# Substitutions in a nanobody designed against a tRNA methyltransferase

The target is tRNA (adenine22-N1)-methyltransferase from *Salinicoccus*, possibly a single domain of it. The site spans neighboring strands and the helices and loops around them. The binder is a nanobody, numbered sequentially along its chain rather than by an antibody scheme.

Target sequence: MIDERLKYAADHIKGDNLADIGSDHAYLPIYAVREGLIKSAICGEVVPGPYEATVKNISTYGYGDRIEARLGDGLKILTPDDELDTITICGMGGPLIASILRDGFDNVRDFPRLVLQANNYTHPLRKAVSELNYSIVHEKVLKLGKHYYEIIVCDHGESREMLTEKELHFGPVNLERREEAFLMKVRWEYEHQKRIFDNIDGDKNTDKRNEIKSKIKLLEEVLEDED

Starting nanobody: QVQLVESGGGLVQAGGSLRLSCAASGSISNFYQVGWYRQAPGKQRELVAVINSDGDAIYADSVEGRSTISSDNAKNTVYLQLSSLKPEDTAVYYCNAKRPRSRGGIISLEYWGQGTQVTVSS

Here is the predicted structure of the unmutated complex.
Amino acid sequence: MIDERLKYAADHIKGDNLADIGSDHAYLPIYAVREGLIKSAICGEVVPGPYEATVKNISTYGYGDRIEARLGDGLKILTPDDELDTITICGMGGPLIASILRDGFDNVRDFPRLVLQANNYTHPLRKAVSELNYSIVHEKVLKLGKHYYEIIVCDHGESREMLTEKELHFGPVNLERREEAFLMKVRWEYEHQKRIFDNIDGDKNTDKRNEIKSKIKLLEEVLEDED
Amino acid sequence: QVQLVESGGGLVQAGGSLRLSCAASGSISNFYQVGWYRQAPGKQRELVAVINSDGDAIYADSVEGRSTISSDNAKNTVYLQLSSLKPEDTAVYYCNAKRPRSRGGIISLEYWGQGTQVTVSS
Repeated sequence: MIDERLKYAADHIKGDNLADIGSDHAYLPIYAVREGLIKSAICGEVVPGPYEATVKNISTYGYGDRIEARLGDGLKILTPDDELDTITICGMGGPLIASILRDGFDNVRDFPRLVLQANNYTHPLRKAVSELNYSIVHEKVLKLGKHYYEIIVCDHGESREMLTEKELHFGPVNLERREEAFLMKVRWEYEHQKRIFDNIDGDKNTDKRNEIKSKIKLLEEVLEDED
Repeated sequence: QVQLVESGGGLVQAGGSLRLSCAASGSISNFYQVGWYRQAPGKQRELVAVINSDGDAIYADSVEGRSTISSDNAKNTVYLQLSSLKPEDTAVYYCNAKRPRSRGGIISLEYWGQGTQVTVSS
């Protein structure tokens, strides 16, 4: 059973062959095969317990001929012989996704689409995909209950300009489209940073206070753009 | 057709050590993962340890801290060193190897050895 954020990610999968990193029981690949979105998938898990649970779940659903679990760290489960059209990495913080990409991309052939679902801190993620010569072609902020999740879709291709710090932090597509959930997330972050700022003793924490002040200013700039 | 041949099993006293070997009939550099599983009587086969083609090793909790997996590409052999053996380690130990297909999809080819018995006496 997959939730709305993973269904949204699945809608951006392209081609027949998927690798899903940190697959959590292979729910996303199973959904994608069952819905006819893909033909085959590789699922990565780094911890033996979750790996074994994933193997069992694939067997229980009867997809052993089309979905394979591999035990390993991030993209290191892949080899150059693995012909992939899409890689999904979901349910992780942005820094972890960034490190998975940096540490393992040498194992990846033919520049598959990247569909990335980050739980937080997307700046390092956007920096990592830019360094791999990927362009962000779609972004979405989803509000589910109290939480905001970001989905970032990337295709390999020339980008003539480097992303600015503002674009790295907020997303170039998010900044352009200004959808409701994105602006709600920015306002929530603004209010949060204001509360932290109001509670810091300026005389004792000058560097921290200045850091937060800079964050608040950036958030205000995004929010000041009028309808 | 790849053959995997385990060796090094046998009877050992609790607290002792064994080194299991898995010799492959072809180059182990063709496998993205080689490893060891075990099956005690009446139980399901369970993971013990794997080593990936980049040299990274992953261990089940039950043997972490008292096992070491390694590979020797020149000899096409993967080793599992077990120490501080317990009666609970008594099982048939199987070598497993996985390699990518050269064509026909992304699901790998999987190979199993016939197993080697490890018996740990109290």

All structures and binding effects described here come from computation, not experiment. Each mutant is compared with its parent, the best design up to that point.

## 1. I to P at position 106

Substituting I to P at position 106 is predicted to be unfavorable for binding. In CDR3, I106 rests against target N17, S40, A41, I42 and E83, and its backbone hydrogen-bonds to R70. Proline only grazes the surface, and binder I107 loses target I67. Proline's short ring and constrained backbone probably suit this patch poorly.

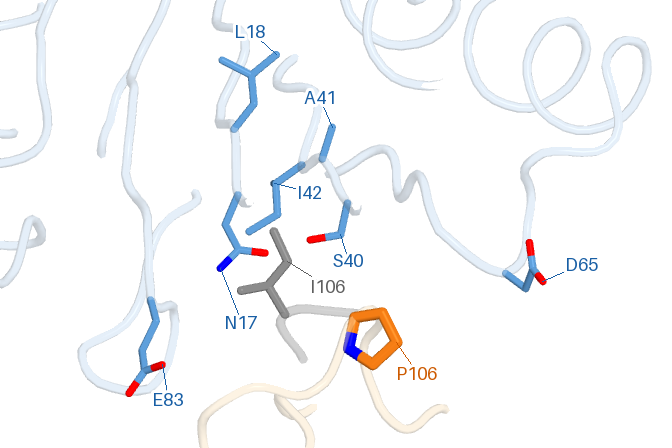
I to P at position 106 near target N17, S40, A41, I42 and E83, with the old side chain gray, the new one orange and target residues blue. Dashes in these pictures mark polar contacts in a single prediction; only those that persist from model to model count as bonds in the text.

## 2. Y to V at position 32

The model suggests that Y to V at position 32 raises affinity. In CDR1, tyrosine hydrogen-bonds to target E68 and R70, whereas valine keeps only the packing against R70. Binder K98 trades its hydrogen bond to target Y51 for one to the A69 backbone, I107 gains target S40, and P100 leaves target D81. The smaller residue may let CDR3 settle differently. This mutant becomes the parent.

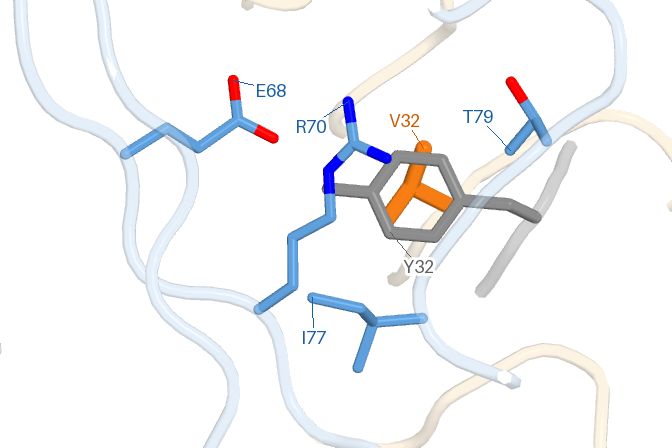
Y to V at position 32, beside target E68 and R70.

## 3. I to Y at position 58

The variant with I to Y at position 58 is predicted to bind more strongly than its parent. The CDR2 isoleucine touches target P48, Y51 and L71. Tyrosine keeps L71, reaches G72 and hydrogen-bonds to the D73 backbone, so it probably helps by pairing a broad ring with a polar tip. The substitution is carried forward.

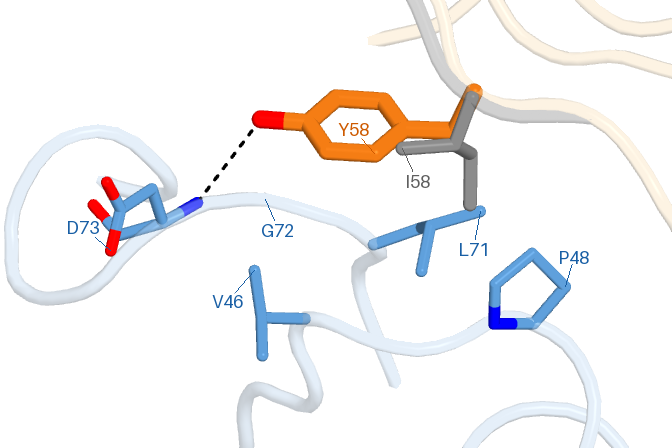
I to Y at position 58 near target L71, G72 and D73, with the old binder laid onto the new pose.

## 4. D to V at position 54

Modeling suggests that the binder gains affinity upon D to V at position 54. The CDR2 aspartate hardly meets target K76, while valine lies against it. Binder Y58 also gains target V46, although framework Y37 loses a hydrogen bond to target Y51. Shedding a carboxylate that forms no salt bridge may ease the cost of displacing water. Valine joins the parent.

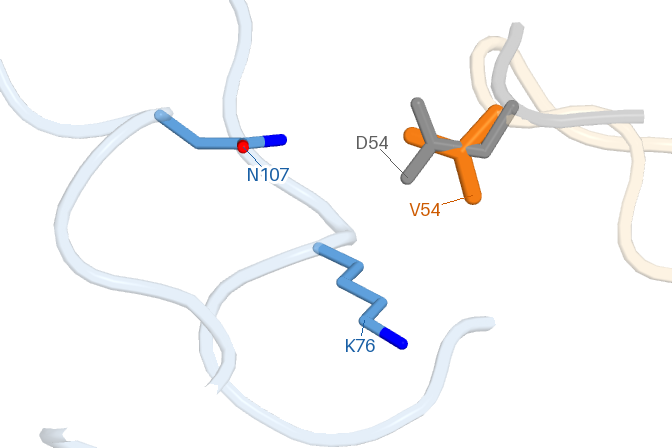
D to V at position 54, with target K76 and N107.

## 5. I to P at position 106 in the updated parent

In this background, I to P at position 106 is again computed to be unfavorable. Isoleucine covers target N17, S40, A41, I42, E83 and L84, of which proline retains only N17 and S40. Binder I107 gains target D65, but N52 loses its hydrogen bond to the target L71 backbone. Reduced coverage is the likely common cause, and isoleucine stays.

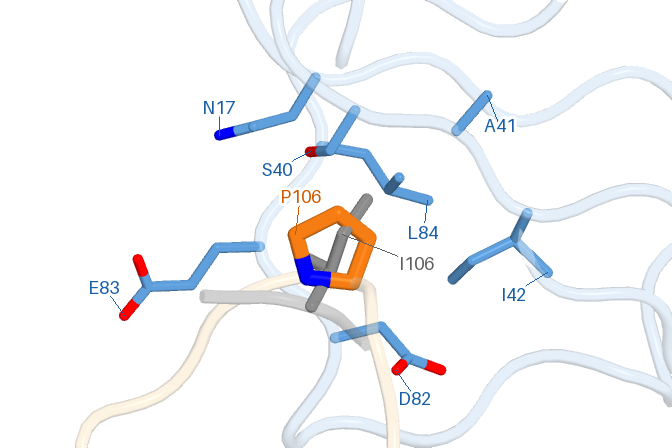
I to P at position 106, among target N17, S40, A41, I42, E83 and L84.

## 6. S to N at position 53

The model suggests that S to N at position 53 leaves affinity about where it was. Both residues merely brush target K76, L78 and T79 from CDR2, and binder V54 slips off K76. The amide finds no partner, and the parent is kept.

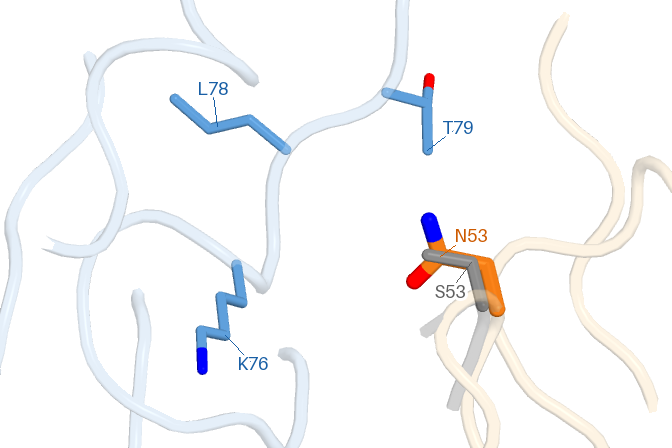
S to N at position 53, facing target K76, L78 and T79.

## 7. S to G at position 53

The mutant carrying S to G at position 53 is expected to bind on par with the parent. Glycine gives up serine's faint contacts, while binder I106 gains a backbone hydrogen bond to target R70. The serine side chain appears to contribute little, and the parent remains as it was.

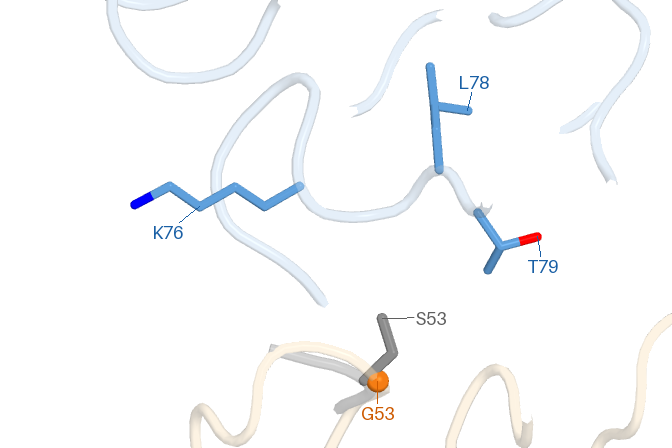
S to G at position 53, with target K76, L78 and T79.

## 8. Q to D at position 33

Upon Q to D at position 33, the modeled binder loses affinity. The CDR1 glutamine hydrogen-bonds to target Y51 and the L71 backbone. Aspartate makes neither bond, and binder N52 also loses its bond to L71. Shorter and lacking an amide donor, aspartate probably cannot sustain this network, so glutamine is retained.

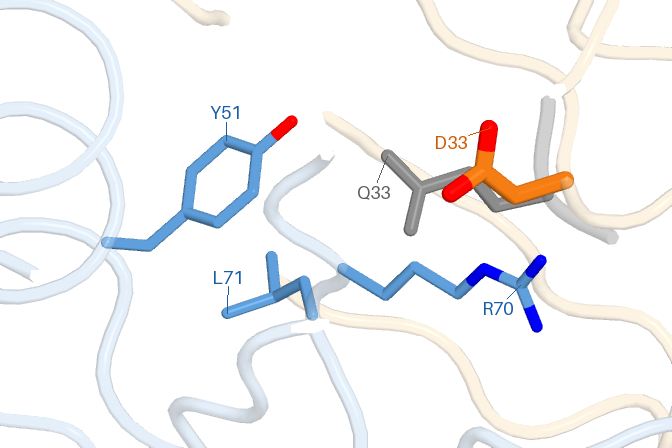
Q to D at position 33, near target Y51, R70 and L71.

## 9. Y to W at position 59

Y to W at position 59 is predicted to be neutral for binding. Either ring makes only glancing contact with target P48, so the extra bulk at this CDR2 position apparently goes unused. The parent is unchanged.

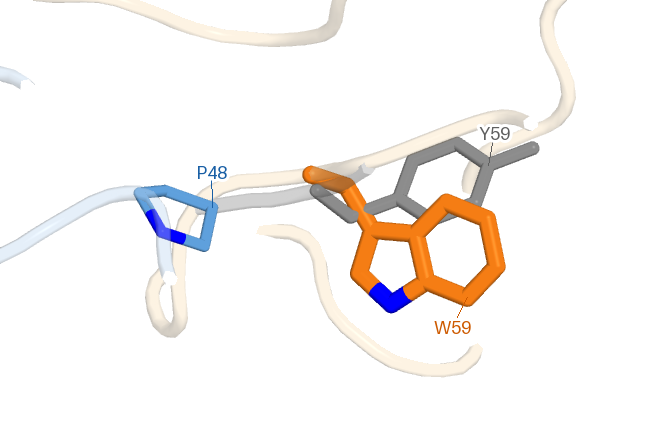
Y to W at position 59, beside target P48.

## 10. Y to A at position 58

The model suggests that Y to A at position 58 leaves affinity far lower. Alanine touches target P48 and L71 but forfeits V46, G72 and the hydrogen bond to D73. Binder V54 and P100 also lose target K76 and D81, respectively. The tyrosine, which is kept, thus seems to steady the wider interface.

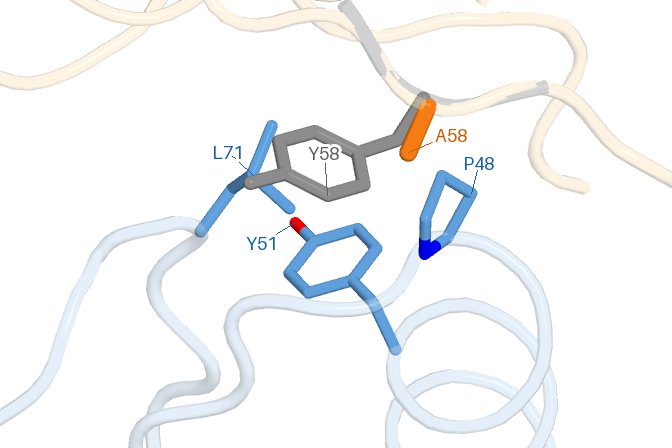
Y to A at position 58 near target P48, Y51 and L71, with the old binder laid onto the new pose.

## 11. V to S at position 54

With V to S at position 54, binding is expected to roughly match that of the parent. Serine replaces packing against target K76 with a hydrogen bond to its backbone. Since both small, neutral residues serve, the earlier gain may owe more to removing aspartate than to adding a hydrophobic group. Valine stays.

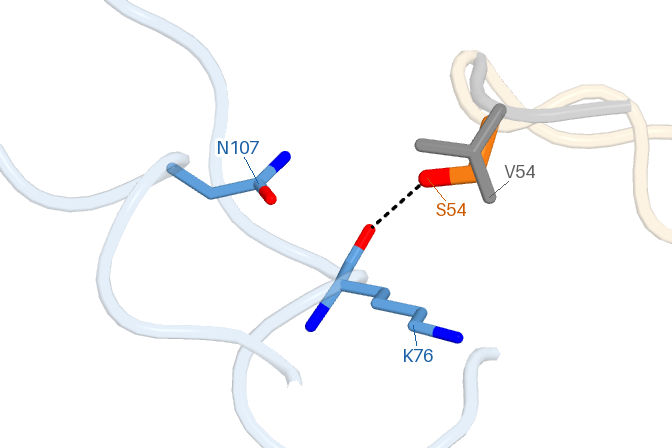
V to S at position 54, with target K76 and N107.

## 12. P to R at position 100

Modeling suggests that the binder retains its affinity upon P to R at position 100. Arginine preserves this CDR3 contact with target D81 and adds a salt bridge, while binder I106 gains a backbone hydrogen bond to target R70. The cost of desolvating and ordering a flexible, charged side chain may cancel these additions. The substitution is not adopted.

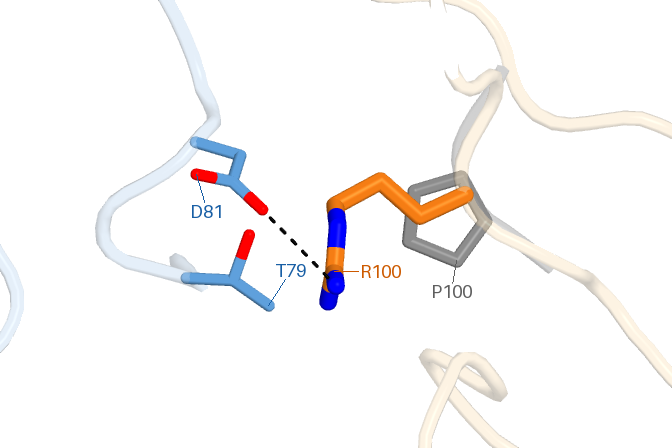
P to R at position 100, near target T79 and D81.

## 13. V to D at position 32

V to D at position 32 is predicted to be strongly unfavorable. Valine lies against target R70, but the mutant cannot be placed reliably, so its contacts offer no explanation. Repulsion from nearby target E68 is one possibility. Valine is kept.

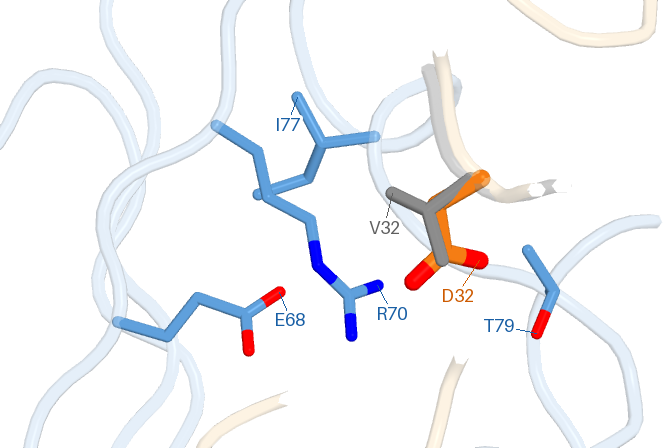
V to D at position 32 near target E68 and R70, with the variant laid onto the earlier design's pose.

## 14. N to R at position 52

The model suggests that N to R at position 52 lowers affinity sharply. The CDR2 asparagine hydrogen-bonds to the target L71 backbone, whereas arginine extends to the backbones of K76 and I77 and rests on I77. Binder V54 loses target K76, and Y58 loses target V46. The long side chain probably unseats its neighbors despite its own new bonds, and the parent stands.

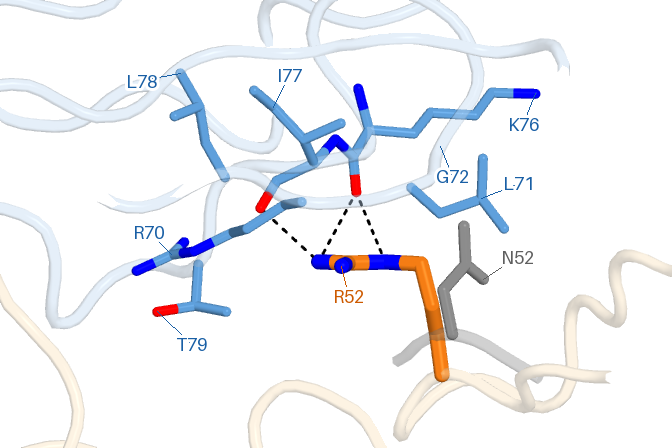
N to R at position 52, among target L71, K76 and I77.

## 15. S to R at position 108

The variant with S to R at position 108 is expected to bind far more weakly than the parent. This CDR3 serine hydrogen-bonds to target E68 through both backbone and side chain. The mutant adopts a different pose, in which arginine forms a salt bridge with target E167. Arginine may be too large for the close pairing with E68, and serine is retained.

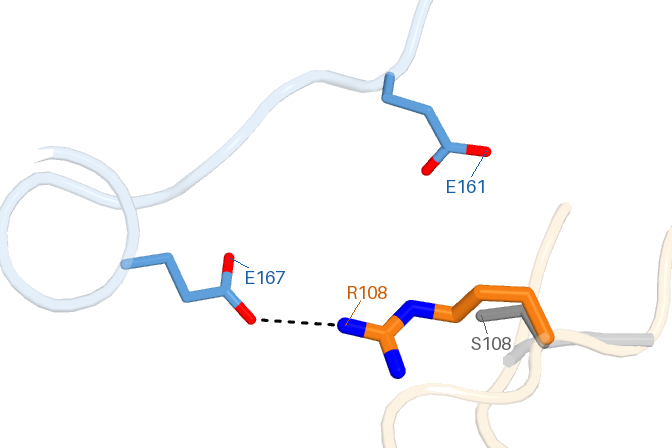
S to R at position 108 near target E161 and E167, with the old binder laid onto the new pose.

## 16. Y to N at position 58

Upon Y to N at position 58, the modeled binder loses affinity. Asparagine keeps target L71 and hydrogen-bonds to the V46 backbone, but misses G72 and D73. Binder N52 and K98 also lose their bonds to the backbones of target L71 and A69. A small polar group apparently cannot replace the ring's reach, and tyrosine stays.

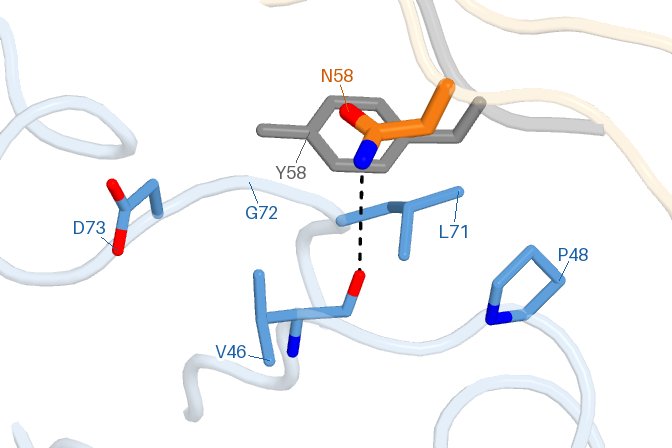
Y to N at position 58, with target V46, L71, G72 and D73.

## The resulting design

The best design is mutant 4, which combines Y to V at position 32, I to Y at position 58 and D to V at position 54. Its interface is modeled with confidence, and it is predicted to bind far better than the starting nanobody.

Final nanobody: QVQLVESGGGLVQAGGSLRLSCAASGSISNFVQVGWYRQAPGKQRELVAVINSVGDAYYADSVEGRSTISSDNAKNTVYLQLSSLKPEDTAVYYCNAKRPRSRGGIISLEYWGQGTQVTVSS

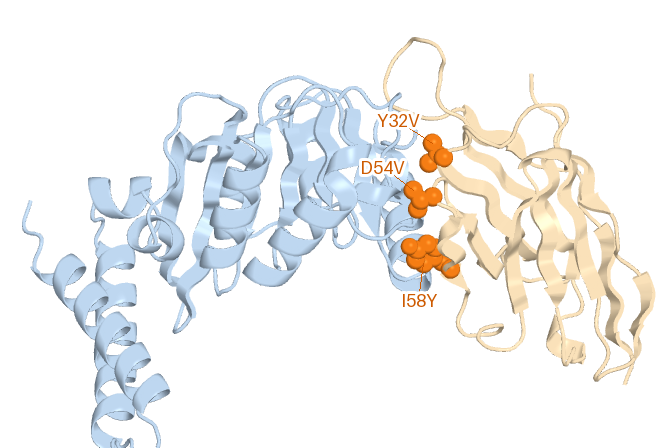
The final complex, with the target pale blue, the binder pale orange and the side chains that differ from the start as orange spheres.

## What this target favors

The predictions favor a binder that engages the target from E68 to D73 with closely fitting side chains. Binder Q33 and N52 supply neutral amides to the L71 backbone, and a small S108 pairs with E68. Position 58 prefers tyrosine, which covers target V46, L71 and G72 and bonds to D73. Position 32 does best with a compact valine against target R70, and position 106 with isoleucine over the patch around target S40 to I42.

Position 54 accepts valine or serine, and positions 53, 59 and 100 tolerate the substitutions tried without predicted gain. The models disfavor aspartate at 32, 33 and 54, arginine at 52 and 108, proline at 106 and smaller residues at 58. A new hydrogen bond or salt bridge does not by itself raise predicted affinity, particularly when neighboring contacts are lost.